Antibody substitutions against ribosomal protein bS16c

The site on small ribosomal subunit protein bS16c from Phaeodactylum tricornutum posed a mixed chemical problem. Hydrophobic side chains lay among charged groups and exposed backbone, so an antibody Fv had to cover greasy surface without stranding polar atoms away from water. All structures and binding effects described here were predicted, and none was measured.

Target: MLKLRLKRTGRKRSPSYRLVVMENTARRDGRPIEELGYYSPITKQYKFDVEKIKKWLDFGVKPTETVSSLLRKAEIIS

Starting Fv: VH: QVQLQESGPGLVKPSQTLSLTCSFSGFSLSEHDSHVGWIRQPSGKGLEWLAYIKEDDRTRYNPSLKSRLTISKDTSKNQVSLKITSVTAADTAVYFCARVDSGAFGYWGQGTLVTVSS VL: DIQMTQSTSSLSASVGDRVTITCRASQRISKYLAWYQQKPGKAVKLLIYYASFLFSGVPSRFSGSGSGTDYTLTISSLQQEDFATYFCQQVYSSSPTFGQGTKLEIK

Backbone model:
Amino acid sequence: MLKLRLKRTGRKRSPSYRLVVMENTARRDGRPIEELGYYSPITKQYKFDVEKIKKWLDFGVKPTETVSSLLRKAEIIS
Amino acid sequence: QVQLQESGPGLVKPSQTLSLTCSFSGFSLSEHDSHVGWIRQPSGKGLEWLAYIKEDDRTRYNPSLKSRLTISKDTSKNQVSLKITSVTAADTAVYFCARVDSGAFGYWGQGTLVTVSS
Amino acid sequence: DIQMTQSTSSLSASVGDRVTITCRASQRISKYLAWYQQKPGKAVKLLIYYASFLFSGVPSRFSGSGSGTDYTLTISSLQQEDFATYFCQQVYSSSPTFGQGTKLEIK
Repeated sequence: MLKLRLKRTGRKRSPSYRLVVMENTARRDGRPIEELGYYSPITKQYKFDVEKIKKWLDFGVKPTETVSSLLRKAEIIS
Repeated sequence: QVQLQESGPGLVKPSQTLSLTCSFSGFSLSEHDSHVGWIRQPSGKGLEWLAYIKEDDRTRYNPSLKSRLTISKDTSKNQVSLKITSVTAADTAVYFCARVDSGAFGYWGQGTLVTVSS
Repeated sequence: DIQMTQSTSSLSASVGDRVTITCRASQRISKYLAWYQQKPGKAVKLLIYYASFLFSGVPSRFSGSGSGTDYTLTISSLQQEDFATYFCQQVYSSSPTFGQGTKLEIK
């Protein structure tokens, strides 16, 4: 099962995240199928590829609760 | 356990409207990312995607058939319906409904045969 | 529309054989491809999604591979219950299309 989830990136003390499509059971081998944007919780800045996100949602890929909240704030989903 | 079941008229006369219903359990169309679609298979032939509908009422139709197709849902009854107008013998097929999961049709009904004959 | 071609309409094989079924897309589909199994009188089953991921409950003898336009389904040791028709499907475009199917028969 594929998921839309955040993958932590960046340095210690300066975390950032990539919004990615990943297989649900994937772990540290953690190469995402596709990267769809980034989110910085410190600056609250984000840049999302809306067209690709909607394509994956149309295919029935499930966002995590955290991603769902971000997508609603970005007005990509209701 | 996800289950889907199609129901339909069995026999339809040419030029009439074919109405099909998919009843399902084990999930709800009120959930984000939930989609149900319709696929058909004429006897001895391949599979042809027809349409799907999402929880937010967005629809997609096979472009070669879109003028004749209408998909709708009743979330409270866990049902999705498909109508095909102006049917001909070419619309004779087994009709399946299925739930979309991870870019594929993960769960299918058993299919219902519809024959278009005078 | 993206055409999906399964060049072999029928294969004969014996229990225990390694079987490969091929599927070619008319353009690159970036691994947006699924494989299905159909038996008479049974619901269609999803086997593989996104070209290579095994769907829940599918035996590990099934595997998928490929990229670009060329994709394969492999059954590593054919079992009696695997005699069926197999379809590929692209889900790259907004109009997903199926291959015409490959029937796997007892030799």

The prefixes H: and L: mark the antibody's heavy and light chains, each numbered sequentially. Target residues carry no prefix. Each mutant was compared with the baseline, the best design up to that point.

1. The first mutant combined H:H32L in CDR-H1 with H:K54Y and H:E55W in CDR-H2. H:His32 had touched Ile77, H:Lys54 had formed a salt bridge with Asp58, and H:Glu55 had lacked a steady partner. Predicted affinity rose, and this became the baseline. H:Leu32 reached Pro63 and Ile77, H:Tyr54 lay against Asp58, and H:Trp55 covered Leu57. Added nonpolar contact plausibly outweighed the loss of the salt bridge and of a hydrogen bond from H:His35 to Leu57, though no single substitution could be credited.

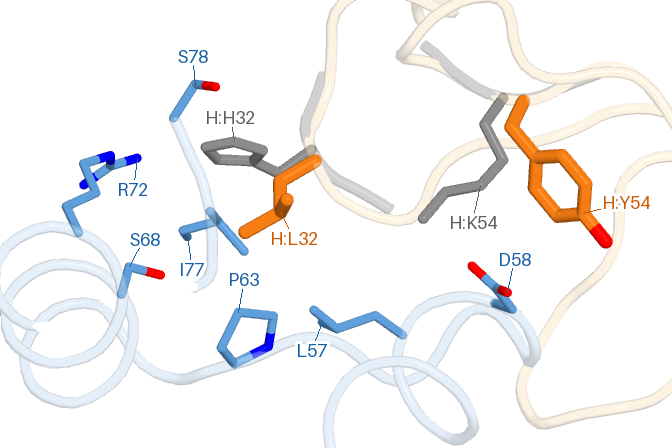
H:H32L and H:K54Y near Leu57, Asp58, Pro63 and Ile77, with old side chains gray, new ones orange and target residues blue. In every panel, a dashed line is a polar contact in that particular model; the text counts only contacts that most of the models share.

2. L:V91Y enlarged a CDR-L3 valine that had only grazed Phe59. The predicted effect was neutral, and the baseline stood. The tyrosine rested against Phe59, but that contact brought no evident gain here.

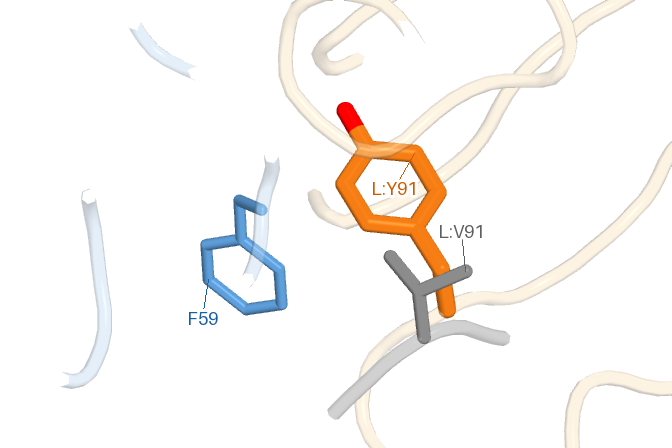
L:V91Y beside Phe59.

3. H:D101L in CDR-H3 was paired with the framework substitution L:Y49V. H:Asp101 had skimmed Met1, Phe59 and Gly60, while L:Tyr49 had contacted Met1 and Leu2 and hydrogen-bonded to Glu23 and the Met1 backbone. The modelled interaction got weaker, and both were dropped. No reliable bound arrangement emerged, so the loss of the tyrosine's reach and hydroxyl was only a possible cause.

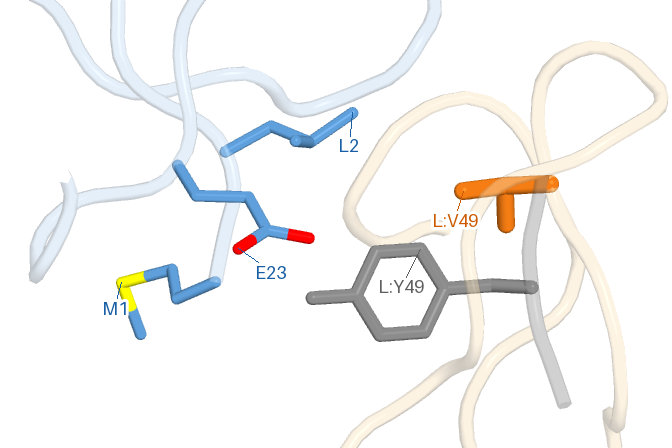
L:Y49V with Met1, Leu2 and Glu23.

4. H:S102F replaced a CDR-H3 serine that had touched Leu2, hydrogen-bonded to its backbone, and shared a main-chain hydrogen bond with Phe59. Predicted affinity fell sharply, so serine stayed. The complex could not be modelled with confidence, but a phenyl ring was probably too bulky for so close an approach to the target's backbone.

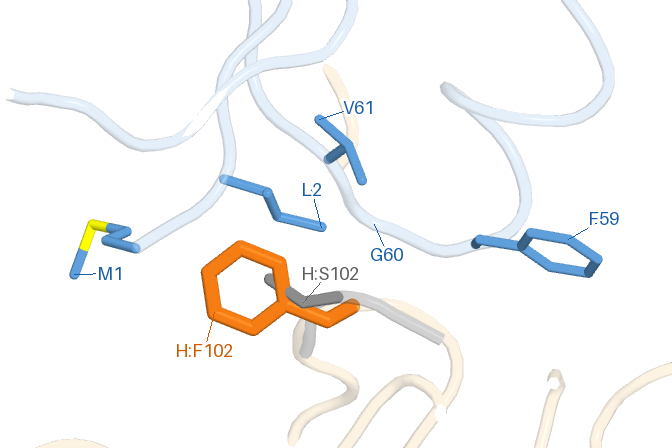
H:S102F with Leu2, Phe59 and Gly60.

5. H:D33P in CDR-H1 came with L:F53Q in CDR-L2. H:Asp33 had lain along Gly60, Val61 and Lys62, bonding to the Lys62 backbone, and L:Phe53 had covered Leu2, Glu23 and Ile33. Predicted affinity held level, and neither was kept. Proline added Leu57 contact but lost the hydrogen bond, while glutamine retained only Ile33. Gains and losses may have cancelled.

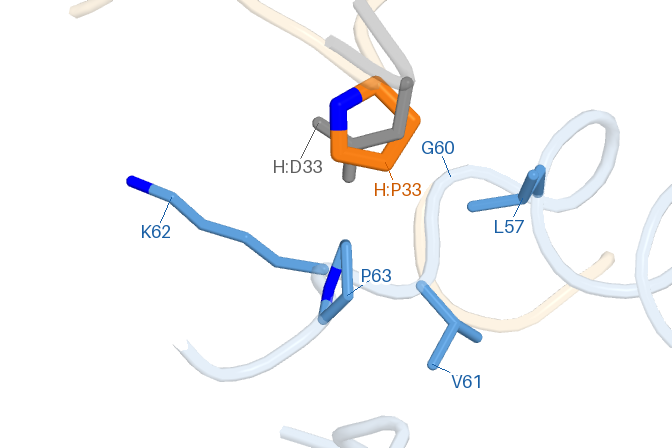
H:D33P with Leu57 and the Gly60 to Pro63 loop.

6. H:D33S alone shortened the same aspartate beside Gly60, Val61 and Lys62. It was predicted to boost binding and entered the baseline. Serine touched Leu57 and Gly60 and hydrogen-bonded to the Val61 backbone. A small, neutral hydrogen-bond donor likely suited this loop better than a carboxylate, which is costly to strip of water.

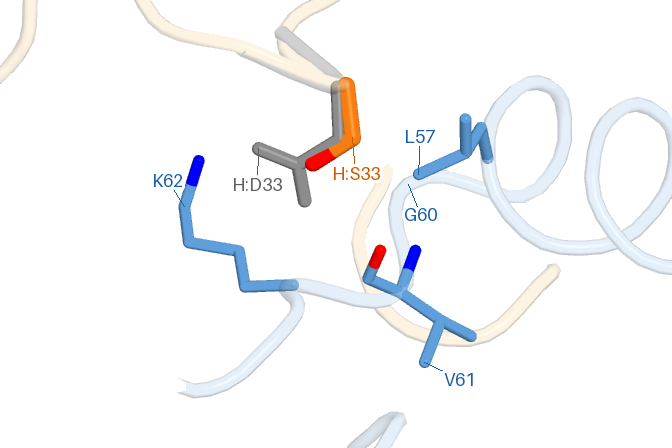
H:D33S with Leu57, Gly60, Val61 and Lys62.

7. This mutant joined H:S33G and H:H35I in CDR-H1 with L:Y32F in CDR-L1. H:Ser33 had bonded to Val61, H:His35 had touched Asp58 and Phe59 and bonded to the Asp58 backbone, and L:Tyr32 had leaned on Trp56 and Phe59. The modelled interaction was about as strong as before, leaving the baseline in place. Glycine made little contact, isoleucine met Asp58 and Gly60, and phenylalanine kept both aromatic partners. Opposing effects could have been hidden in the combination.

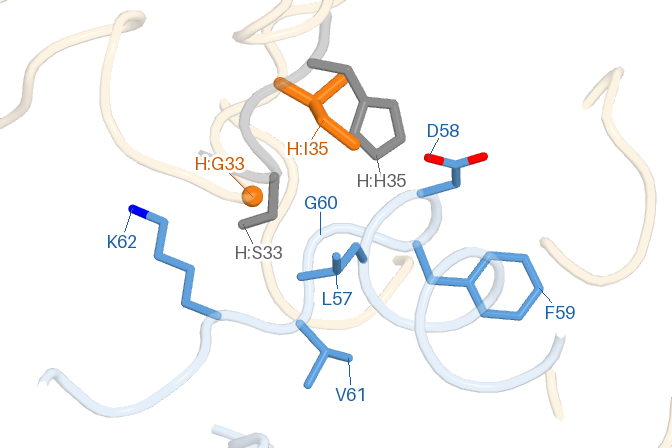
H:H35I and H:S33G along the stretch from Leu57 to Lys62.

8. H:S34L removed a CDR-H1 hydroxyl that had hydrogen-bonded to Lys62. Predicted affinity scarcely moved, and serine was retained. Leucine found no lasting contact, suggesting that the bond contributed little.

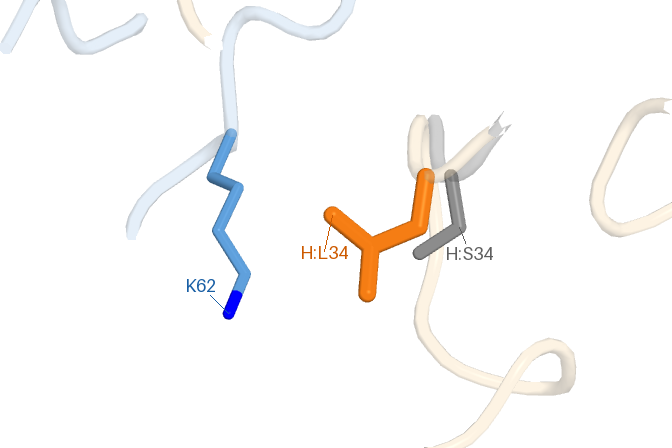
H:S34L near Lys62.

9. H:S33N put an amide where serine had touched Leu57 and Gly60 and bonded to Val61. The predicted effect was negative, and it was set aside. Asparagine bonded to the Gly60 backbone instead and lost Leu57, while a salt bridge between H:Glu31 and Lys62 disappeared. The larger group apparently could not reproduce serine's geometry.

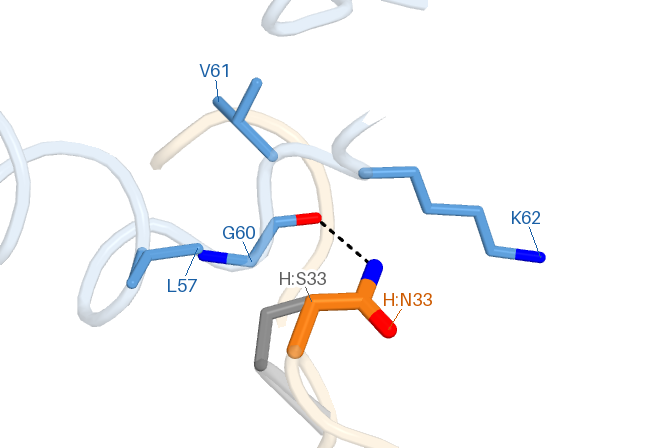
H:S33N with Leu57, Gly60, Val61 and Lys62.

10. H:D101L, now alone, replaced an aspartate resting on Met1. Predicted binding was essentially unchanged, and the baseline stood. Leucine also rested on Met1. This tolerance pointed to L:Y49V as the likelier cause of the decline in mutant 3, although the baselines differed.

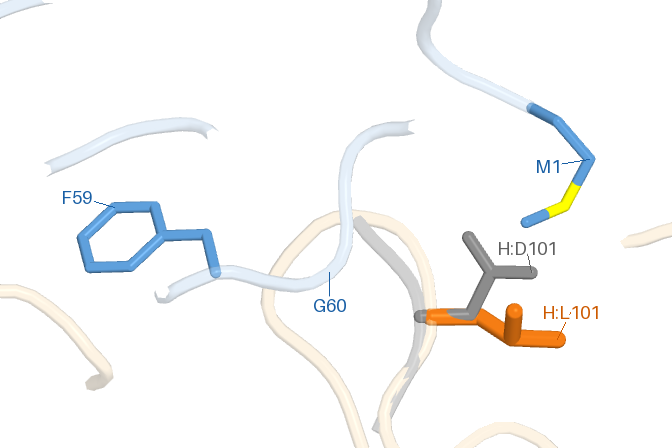
H:D101L with Met1, Phe59 and Gly60.

11. H:S34I exchanged the serine bonded to Lys62 for a branched hydrocarbon. It was expected to leave affinity about the same and was not adopted. Isoleucine lay against Lys62, again suggesting that the hydrogen bond was dispensable.

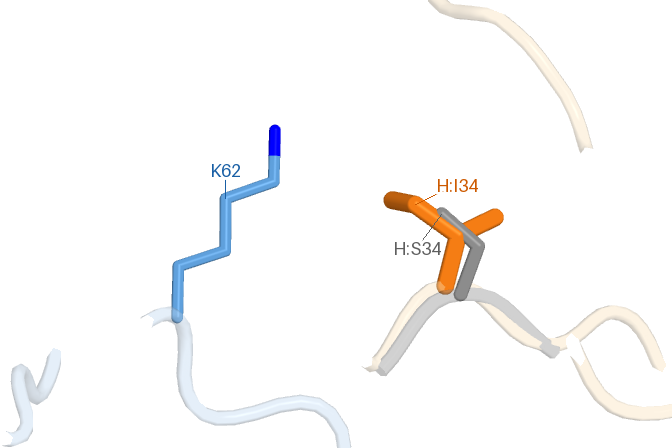
H:S34I near Lys62.

12. L:F53I removed the ring covering Leu2, Glu23 and Ile33. The predicted effect was negligible, and phenylalanine stayed. Isoleucine reached only Glu23, and L:Tyr49 lost its bond to that residue. The contacts did not explain why these losses cost so little.

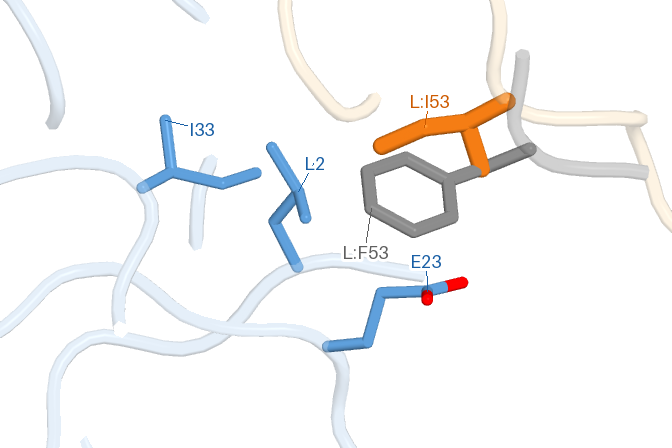
L:F53I with Leu2, Glu23 and Ile33.

13. H:H35I and L:V91Y together replaced the histidine bonded to the Asp58 backbone and the valine at the edge of Phe59. The modelled interaction got stronger, and both joined the baseline. H:Ile35 contacted Asp58 and L:Tyr91 contacted Phe59, while H:Leu32 gained Leu57 and H:Ser33 bonded to its backbone. Since L:V91Y alone had been neutral on an earlier baseline, either the pair cooperated or isoleucine offered a benefit that was masked in mutant 7.

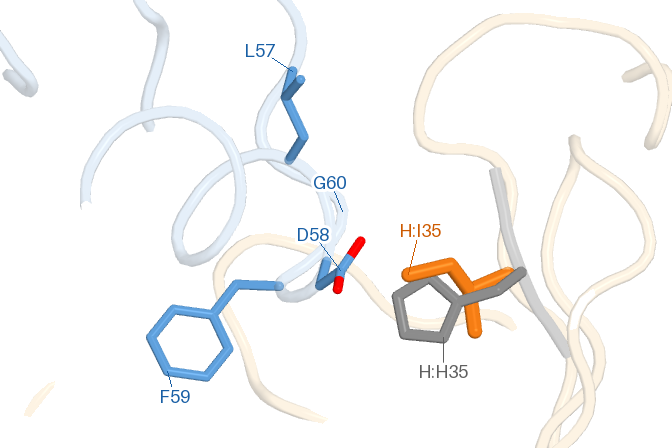
H:H35I with Leu57, Asp58, Phe59 and Gly60.

14. H:S33G and H:S34V removed two hydroxyls. H:Ser33 had bonded to the Leu57 and Val61 backbones, and H:Ser34 to Lys62. The pair was expected to reduce affinity and was discarded. Both new residues merely brushed the target, and the backbone bonds from H:Leu32 to Lys62 and from H:Ser102 to Phe59 vanished. Given the earlier tolerance at H:Ser34, glycine was the more probable cause, perhaps because H:Ser33 now had two bonds to lose.

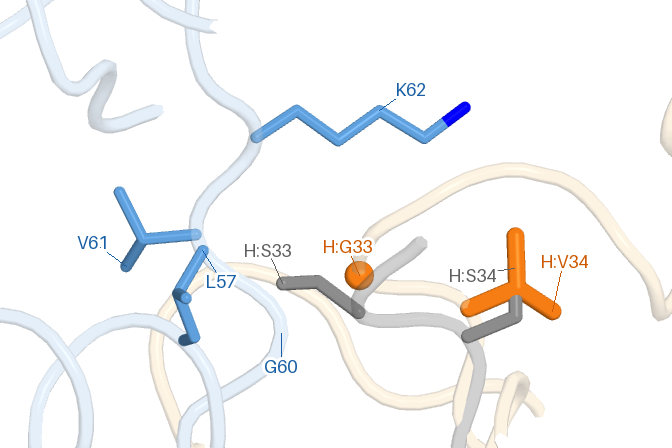
H:S33G and H:S34V with Leu57, Gly60, Val61 and Lys62.

15. H:G103E in CDR-H3 and L:Y91D introduced two carboxylates. H:Gly103 had shared a backbone hydrogen bond with Phe59, and L:Tyr91 had pressed against that residue. Predicted affinity fell steeply, and neither was kept. Glutamate preserved the bond and met Trp56 and Phe59, whereas aspartate hardly reached Phe59. Placing charge against this aromatic patch was probably costly, though the two effects were not separated.

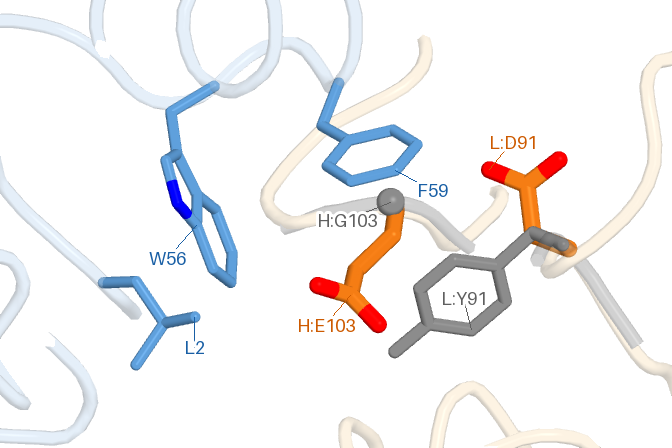
H:G103E and L:Y91D with Leu2, Trp56 and Phe59.

16. H:S33H set an imidazole in place of the serine bridging the Leu57 and Val61 backbones. It was predicted to diminish binding, so serine remained. Histidine lay along Gly60, Val61 and Lys62 without either bond, and H:Leu32 and H:Ser34 lost their bonds to Lys62. Its bulk likely disturbed the fit between the loops.

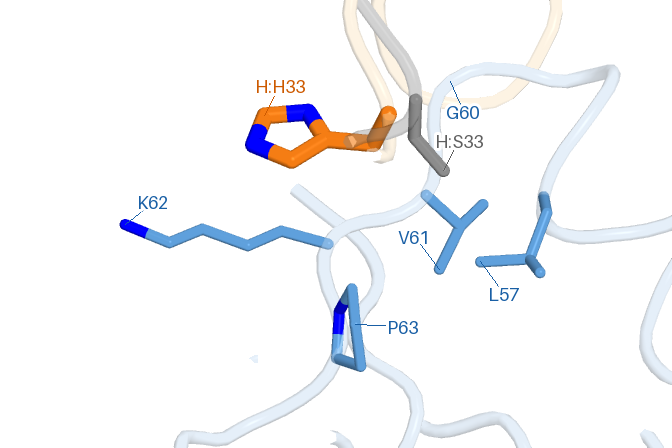
H:S33H with Leu57 and the Gly60 to Pro63 loop.

The best design was mutant 13, with predicted affinity far above that of the start. It carried H:H32L, H:D33S, H:H35I, H:K54Y, H:E55W and L:V91Y.

Final Fv: VH: QVQLQESGPGLVKPSQTLSLTCSFSGFSLSELSSIVGWIRQPSGKGLEWLAYIYWDDRTRYNPSLKSRLTISKDTSKNQVSLKITSVTAADTAVYFCARVDSGAFGYWGQGTLVTVSS VL: DIQMTQSTSSLSASVGDRVTITCRASQRISKYLAWYQQKPGKAVKLLIYYASFLFSGVPSRFSGSGSGTDYTLTISSLQQEDFATYFCQQYYSSSPTFGQGTKLEIK

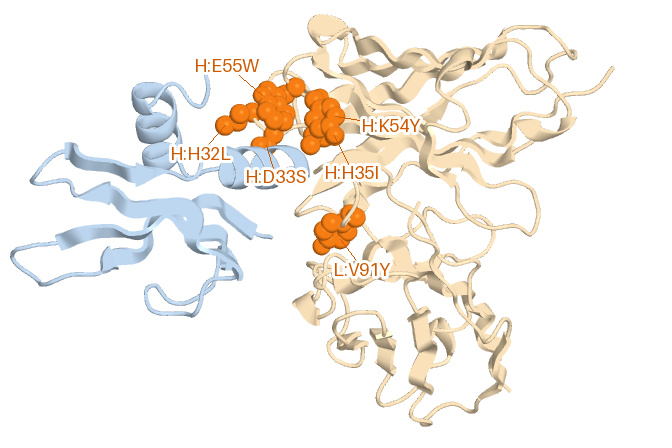
The final complex, with the target pale blue, the binder pale orange and side chains that differ from the start as orange spheres.

The predictions favored small residues where the binder met target backbone: H:Ser33 at Leu57 and Val61, H:Ser102 at Leu2 and Phe59, and probably H:Gly103 at Phe59. Around them, they favored hydrophobic and aromatic side chains, supported only as groups: H:Leu32, H:Tyr54 and H:Trp55 over Leu57, Asp58, Pro63 and Ile77, and H:Ile35 with L:Tyr91 over Asp58 and Phe59. L:Tyr49 appeared worth keeping for its bonds to Met1 and Glu23, whereas H:Ser34, H:Asp101 and L:Phe53 tolerated the aliphatic replacements tried singly. The predictions argued against bulk at H:Ser33 or H:Ser102, and against paired negative charges beside Trp56 and Phe59.